Side-chain choices for a nanobody against a putative aminoglycoside nucleotidyltransferase

This site on a putative bacterial aminoglycoside nucleotidyltransferase mixes aromatic rings with histidines and acidic side chains. A binder must cover nonpolar surface without stranding polar groups away from water. Every structure and binding outcome here comes from computation, not measurement.

Target sequence: MITEKDAIDLIMLAEELEINVFIDGGWGVDALLGEQTREHQDIDLFVEERQAVRFIHALHQQGFKERTETYSTPQHIVFTDADGRTVDLHLFTYTSERKIVFEGAIYPADTFNGEGCIGRKKVSCIPPQVQVAFHTGYVFDENDIKDVLALCYHFHIPIPEEYKPYAK

Starting nanobody: QGQLVESGGGLVQPGGSLRLSCADAGSISSYLPLAWYRQAPGKERELVARILADDSAIYADFVKGRFTISRDNAKSTLYLQMNSLKPEDTAMYYCAMPKGQFKSSYIYWGQGTRVTVSA

Structure prediction before any mutation:
């Protein structure tokens, strides 16, 4: 479990080191909404590759260790500690035009310009429109439905066609 | 609801070739990293090859240039060309994709296709 305190502590760790982190996943959605809507097993963080070694070293100092998963890559590294806290780290780069490169795909420069809060802590995250867009084109579950509809209602984003059957 | 369906497995002699295919009844997104994994009897599932959104590929060390991963986005099909097959390549082969963009921790697996390499 990654609690609100755990998430804040990790964000503050990066901030102390002047490392930019961007929150995705369930904590990213709750940060945009300004409240925790459910329990989260992990926290999904994006960090630029050039800062990754320093952040990984800091995670090691906090007792986190790499855990190899079948989906692990050099750009997608899972860390766990003795308490079962899980950090899902994603490494990206910038193009010369400041677009974001992740796993071979290129994303717009504003993909990480979302702003949210975890408790009183301001955080950078994937913005609501991008989160909603990234929840389309695959088989989704109950959490995806909850997250997408909450974002669409809160931010007045048109509900994607595949989610409309689940809307009120 | 898409389901990954592998095909192209079979019995082949050492040194032979097979081409595996993986199709999704819905659609395989050209923006997702796709992969082939294998599992030999009594062993854990292991990565064989991964193809990224820009069509660059990552291969496990044991591949040593013998296999080529590719995809045809117009046909929504992922391929694994396997050449110079060895008895050690005997396994169930699975295609895999992440649930969606930025969701690589949530992997869909196919049911697999069996490859047997024996004299």
């Amino acid at each position: 479990m990654i609690t609100e305190k755990d998430a804040i502590d990790l964000i503050m760790l990066a901030e102390e080191l002047e490392i930019n982190v961007f929150i995705d996943g369930g904590w990213g959605v709750d940060a945009l909404l300004g409240e925790q809507t459910r329990e989260h097993q992990d926290i999904d963080l994006f960090v630029e590759e050039r800062q990754a070694v320093r952040f990984i070293h800091a995670l090691h100092q906090q007792g986190f260790k790499e855990r190899t998963e079948t989906y692990s890559t050099p750009q997608h590294i899972v860390f766990t500690d003795a308490d079962g806290r899980t950090v899902d780290l994603h490494l990206f780069t910038y193009t010369s035009e400041r677009k974001i490169v992740f796993e071979g795909a290129i994303y717009p420069a504003d993909t990480f310009n979302g702003e949210g809060c975890i408790g009183r802590k301001k955080v950078s995250c994937i913005p609501p429109q991008v989160q909603v867009a990234f929840h389309t084109g695959y088989v989704f579950d109950e959490n995806d439905i909850k997250d997408v509809l909450a974002l669409c209602y809160h931010f007045h984003i048109p509900i994607p066609e595949e989610y409309k059957p689940y809307a009120k | 609801q898409g389901q990954l369906v592998e095909s192209g497995g079979g019995l082949v002699q050492p040194g032979g070739s097979l081409r595996l295919s993986c199709a999704d009844a819905g659609s395989i997104s050209s923006y997702l990293p796709l992969a082939w994994y294998r599992q030999a009897p009594g062993k854990e599932r292991e990565l064989v090859a991964r193809i990224l959104a820009d069509d660059s590929a990552i291969y496990a060390d044991f591949v040593k240039g013998r296999f080529t991963i590719s995809r045809d986005n117009a046909k929504s099909t992922l391929y694994l060309q396997m050449n110079s097959l060895k008895p050690e390549d005997t396994a169930m082969y699975y295609c895999a994709m992440p649930k969606g963009q930025f969701k690589s921790s949530y992997i869909y697996w196919g049911q697999g296709t069996r490859v047997t390499v024996s004299a």

Numbering runs sequentially along each chain rather than by an antibody scheme, and residues belong to the nanobody unless marked as the target's. Each round makes replacements in the reference, the best design so far.

Problem. Ile107 in CDR3 rests against target Tyr71. What does Ile107 to Leu do?

Solution. The variant is predicted to bind much better and becomes the reference. Leu107 still meets target Tyr71. Elsewhere, Pro33 reaches target Glu103 and Asp54 gains a backbone hydrogen bond to target Gly104, while contacts with target Asp141 and Val139 disappear. The different branching may let the nanobody settle differently.

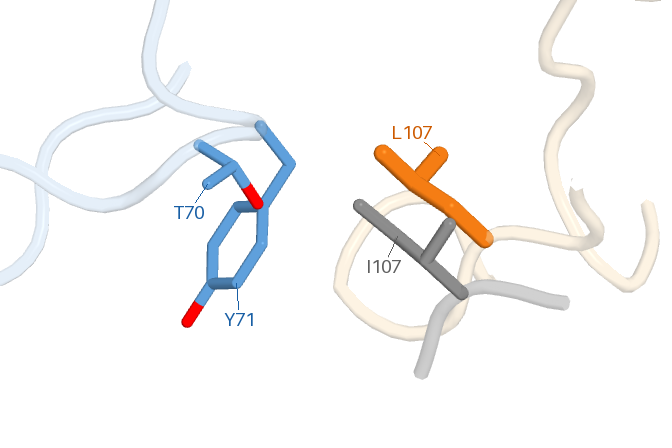
Ile107 to Leu beside target Thr70 and Tyr71, with the old side chain gray, the new one orange and target residues blue. The close-ups each come from a single predicted structure, whose polar contacts are dashed; a bond that most other predictions lack is treated as absent in the text.

Problem. Leu52 in CDR2 lies against target Glu103. How does Leu52 to Asn fare?

Solution. It is expected to hurt greatly. No reliable complex emerges, perhaps because an amide cannot reproduce leucine's nonpolar packing.

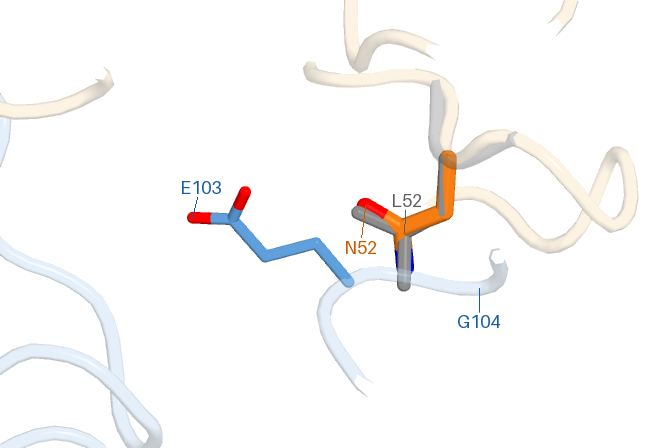
Leu52 to Asn near target Glu103 and Gly104.

Problem. Ile58 in CDR2 has no consistent target contact. What follows from Ile58 to Glu?

Solution. On this reference, it is predicted to impair binding severely. The nanobody's placement becomes uncertain, which the contacts do not explain.

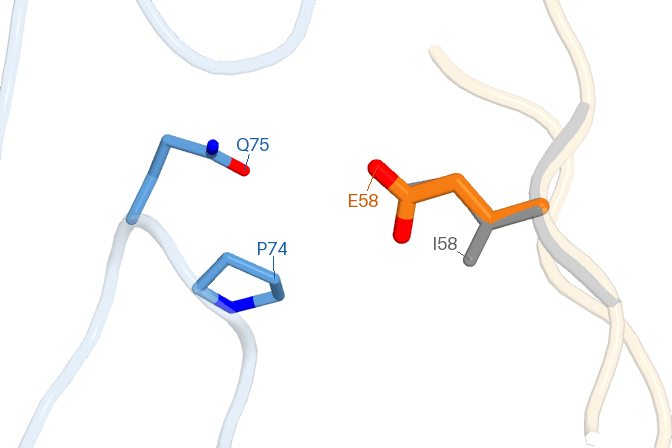
Ile58 to Glu near target Pro74 and Gln75.

Problem. In CDR3, Lys99 touches target Tyr138 and forms a salt bridge with target Asp144, while Leu107 meets target Tyr71. What about Lys99 to Met with Leu107 to Met?

Solution. The variant is predicted to bind much worse and has no dependable pose. Neutral methionine cannot keep the salt bridge, a plausible cause, but either replacement could be responsible.

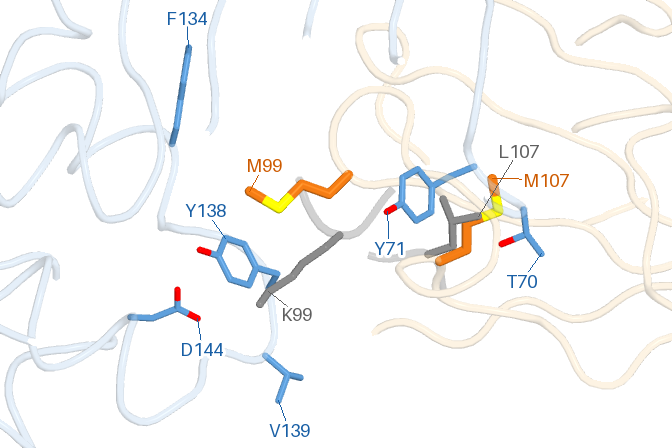
Lys99 to Met and Leu107 to Met, with target Tyr71, Tyr138 and Asp144.

Problem. Lys103 in CDR3 lies along target His135 and Tyr138. What is the effect of Lys103 to Val?

Solution. This is expected to hurt badly, and the new contacts cannot be assigned. Short, branched valine probably lacks the reach to cover those rings.

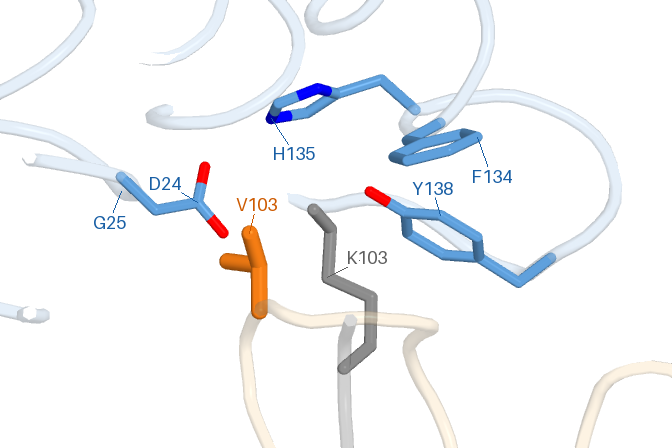
Lys103 to Val near target Phe134, His135 and Tyr138.

Problem. Ser105 in CDR3 touches target Tyr71 and hydrogen-bonds to target His76 and Asp88. How does Ser105 to Phe compare?

Solution. The variant is predicted to bind far worse. No convincing arrangement appears, suggesting that a bulky ring does not fit this polar spot.

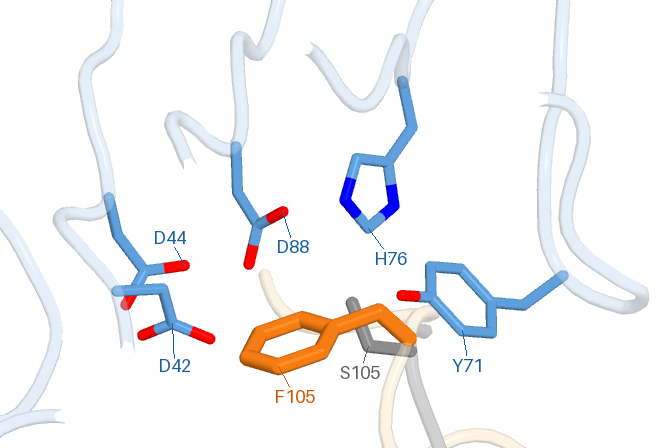
Ser105 to Phe among target Tyr71, His76 and Asp88.

Problem. Ser104 in CDR3 hydrogen-bonds to target His76 and Glu103. What does Ser104 to Arg bring?

Solution. It is predicted to impair binding greatly. Arginine touches target His76 and Phe102, forms a salt bridge with target Glu103 and hydrogen-bonds to target Tyr107. Other contacts appear too, but Ala53 and Asp54 lose their backbone hydrogen bonds to the target, and Pro33 loses its contact. Accommodating the long side chain may pull CDR2 out of register.

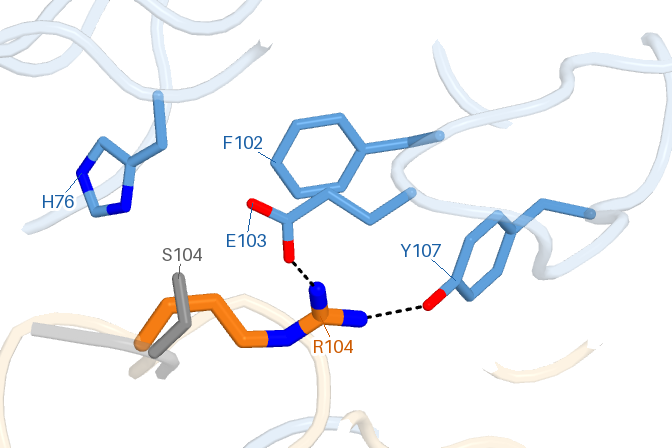
Ser104 to Arg with target His76, Phe102, Glu103 and Tyr107.

Problem. Asp55 in CDR2 makes no lasting target contact. What happens with Asp55 to Gly?

Solution. The replacement is expected to help and joins the reference. Glycine makes no lasting contact either, so contacts offer no explanation. It might ease the loop's turn or remove a charge unwelcome to an acidic target.

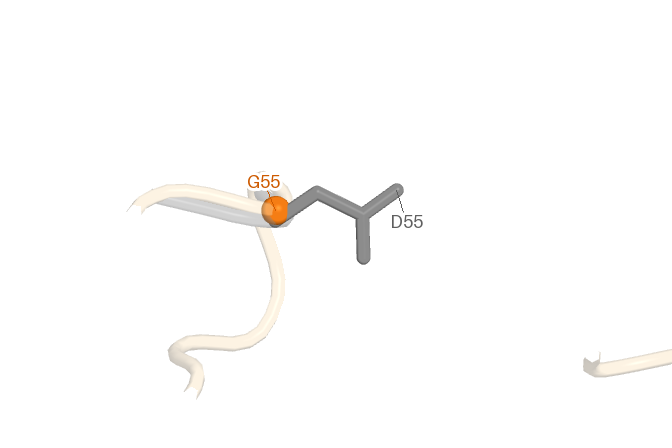
Asp55 to Gly, with no target residue close enough to draw.

Problem. Ala53 in CDR2 shares a backbone hydrogen bond with target Glu103 and touches target Gly104 and Ala105. Gln101 in CDR3 hydrogen-bonds to target Tyr107 and touches target Phe134. How do Ala53 to Phe and Gln101 to Arg fare together?

Solution. They are expected to hurt severely, leaving the complex poorly defined. Both add bulk, so crowding at either position is possible.

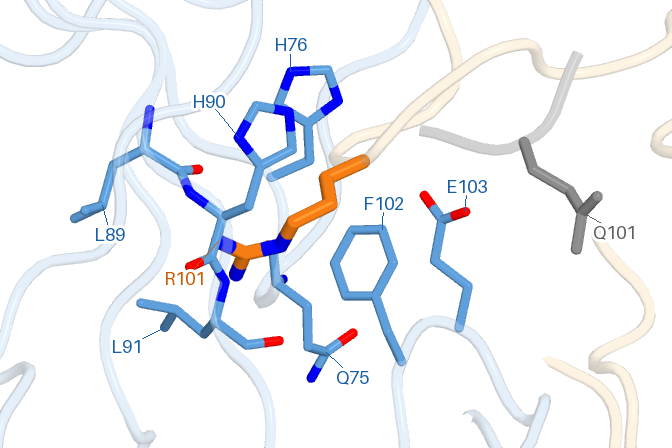
Gln101 to Arg, with target His76, His90, Phe102 and Glu103.

Problem. Gln101 still contacts target Tyr107 and Phe134. What does Gln101 to Pro do?

Solution. The variant is predicted to bind worse. Proline keeps the contact with target Phe134 but not the hydrogen bond to target Tyr107, and Lys103 loses its bond to the backbone of target Phe134. Leu52 and Phe102 gain packing, apparently too little to offset lost bonds or a stiffer loop.

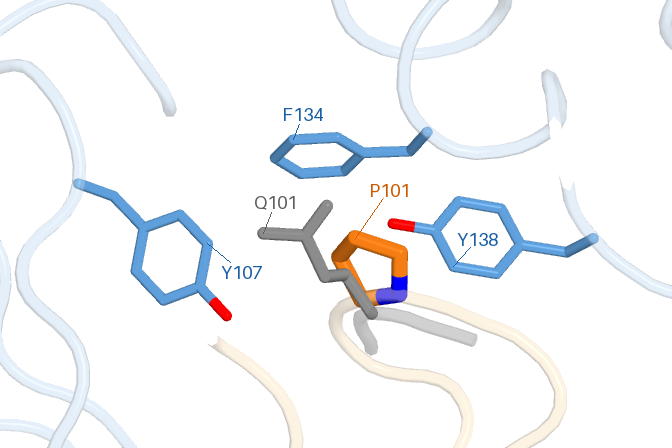
Gln101 to Pro beside target Tyr107, Phe134 and Tyr138.

Problem. Gln101 retains those partners, and neighboring Phe102 nestles among target Phe46, Phe102, Tyr107, Thr111 and Phe134. What about Gln101 to Asp with Phe102 to Tyr?

Solution. The pair is predicted to impair binding greatly and yields no trustworthy pose. A hydroxyl in the nonpolar pocket or a carboxylate beside it could be costly, but their effects cannot be separated.

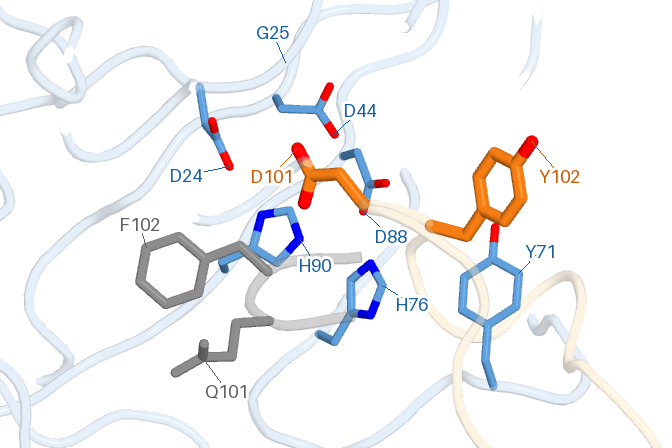
Gln101 to Asp and Phe102 to Tyr, with target Asp24, Asp44, His76 and Asp88.

Problem. Tyr31 in CDR1 rests on target Ala105 and Tyr107, while Ile58 has no regular partner. What follows from Tyr31 to Met with Ile58 to Glu?

Solution. Together they are predicted to improve binding, and both enter the reference. Met31 keeps tyrosine's partners and Glu58 touches target Pro74. Arg50 gains a hydrogen bond to target Gln75 and Phe102 reaches target Ile126, while Ser105 loses its hydrogen bonds. Glu58 fares badly alone on an earlier reference, so its effect seems to depend on context, possibly Met31 or Gly55. Neither replacement can take sole credit.

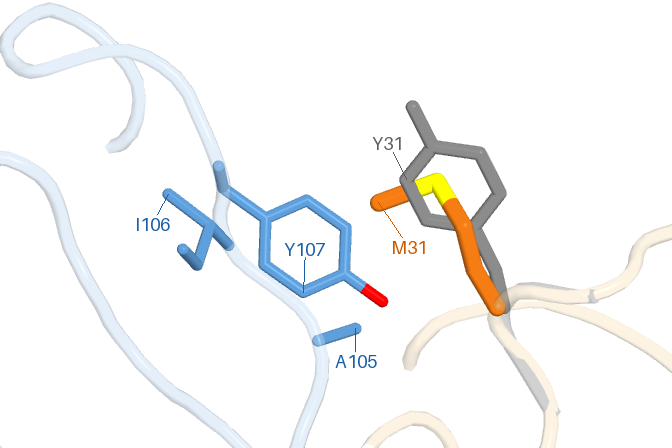
Tyr31 to Met beside target Ala105, Ile106 and Tyr107.

Problem. Met31 now covers target Ala105 and Tyr107. How does Met31 to Phe compare?

Solution. The variant is predicted to bind much worse, with no settled placement. Methionine's flexibility may matter, although tyrosine fits here in earlier designs, so ring size alone is an incomplete explanation.

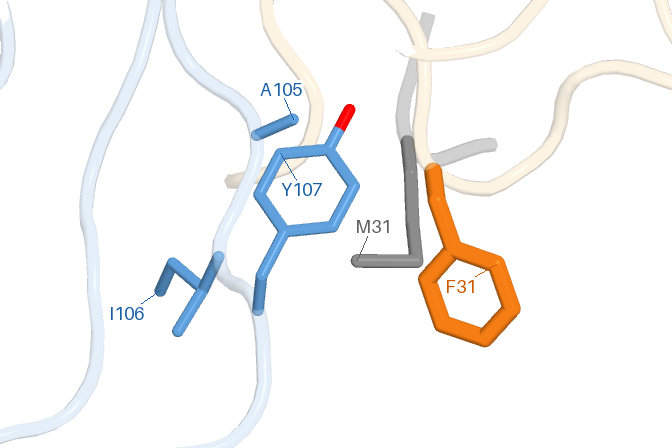
Met31 to Phe beside target Ala105, Ile106 and Tyr107.

Problem. Ser104 hydrogen-bonds to target His76 in this reference. What does Ser104 to Asp do?

Solution. It is expected to hurt greatly, and no reliable contacts emerge. Target Glu103 may repel the acid, but since arginine also fares poorly, the position probably suits a small, neutral residue.

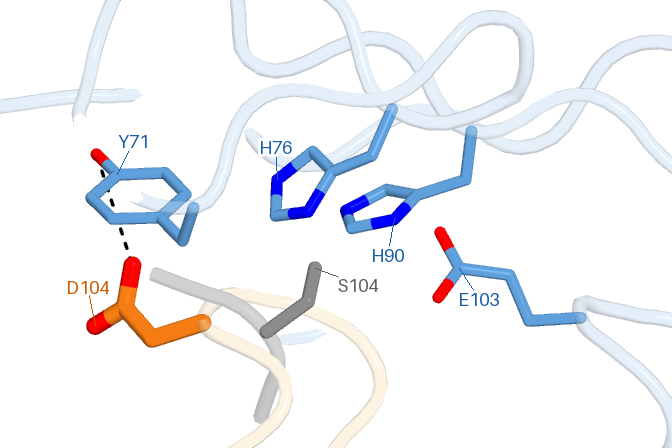
Ser104 to Asp among target Tyr71, His76, His90 and Glu103.

Problem. Asp54 in CDR2 touches target Gly104, and their backbones share a hydrogen bond. What is the effect of Asp54 to His?

Solution. This is predicted to impair binding severely, leaving the pose uncertain. Histidine has the same backbone groups, but its ring may disturb the turn that positions them.

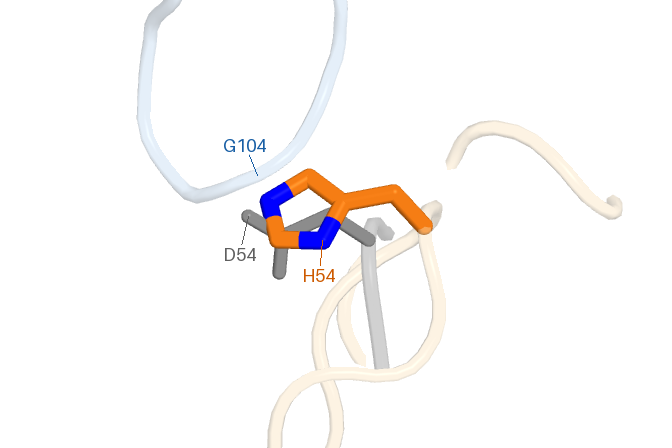
Asp54 to His beside target Gly104.

The best design in the series carries Ile107 to Leu, Asp55 to Gly, Tyr31 to Met and Ile58 to Glu. Its interface is modelled with confidence, and it is predicted to bind much better than the start.

Final sequence: QGQLVESGGGLVQPGGSLRLSCADAGSISSMLPLAWYRQAPGKERELVARILADGSAEYADFVKGRFTISRDNAKSTLYLQMNSLKPEDTAMYYCAMPKGQFKSSYLYWGQGTRVTVSA

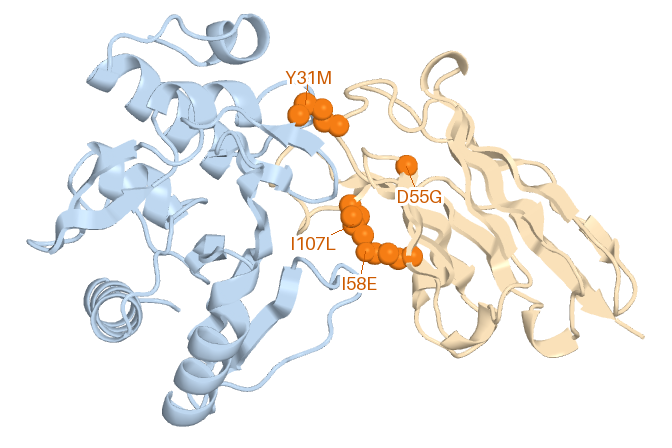
The whole final complex, with the target pale blue, the nanobody pale orange and side chains that differ from the start as orange spheres.

The predictions favor a CDR3 that seats Phe102 in the target's aromatic pocket, flanked by Gln101 and a long Lys103, with Lys99 paired to target Asp144. They favor small, neutral serines at 104 and 105, and leucine at 107 against target Tyr71. Framework Tyr37 and Trp109 meet target Thr70, though neither is varied.

In CDR2, they favor nonpolar Leu52 and a compact Ala53, Asp54 and Gly55 turn that keeps backbone bonds to target Glu103 and Gly104. Flexible Met31 and acidic Glu58 are supported as a pair. They disfavor charge at 104, proline at 101, valine at 103, histidine at 54 and phenylalanine at 31 or 105, as well as extra contacts gained at the expense of CDR2's backbone pairing.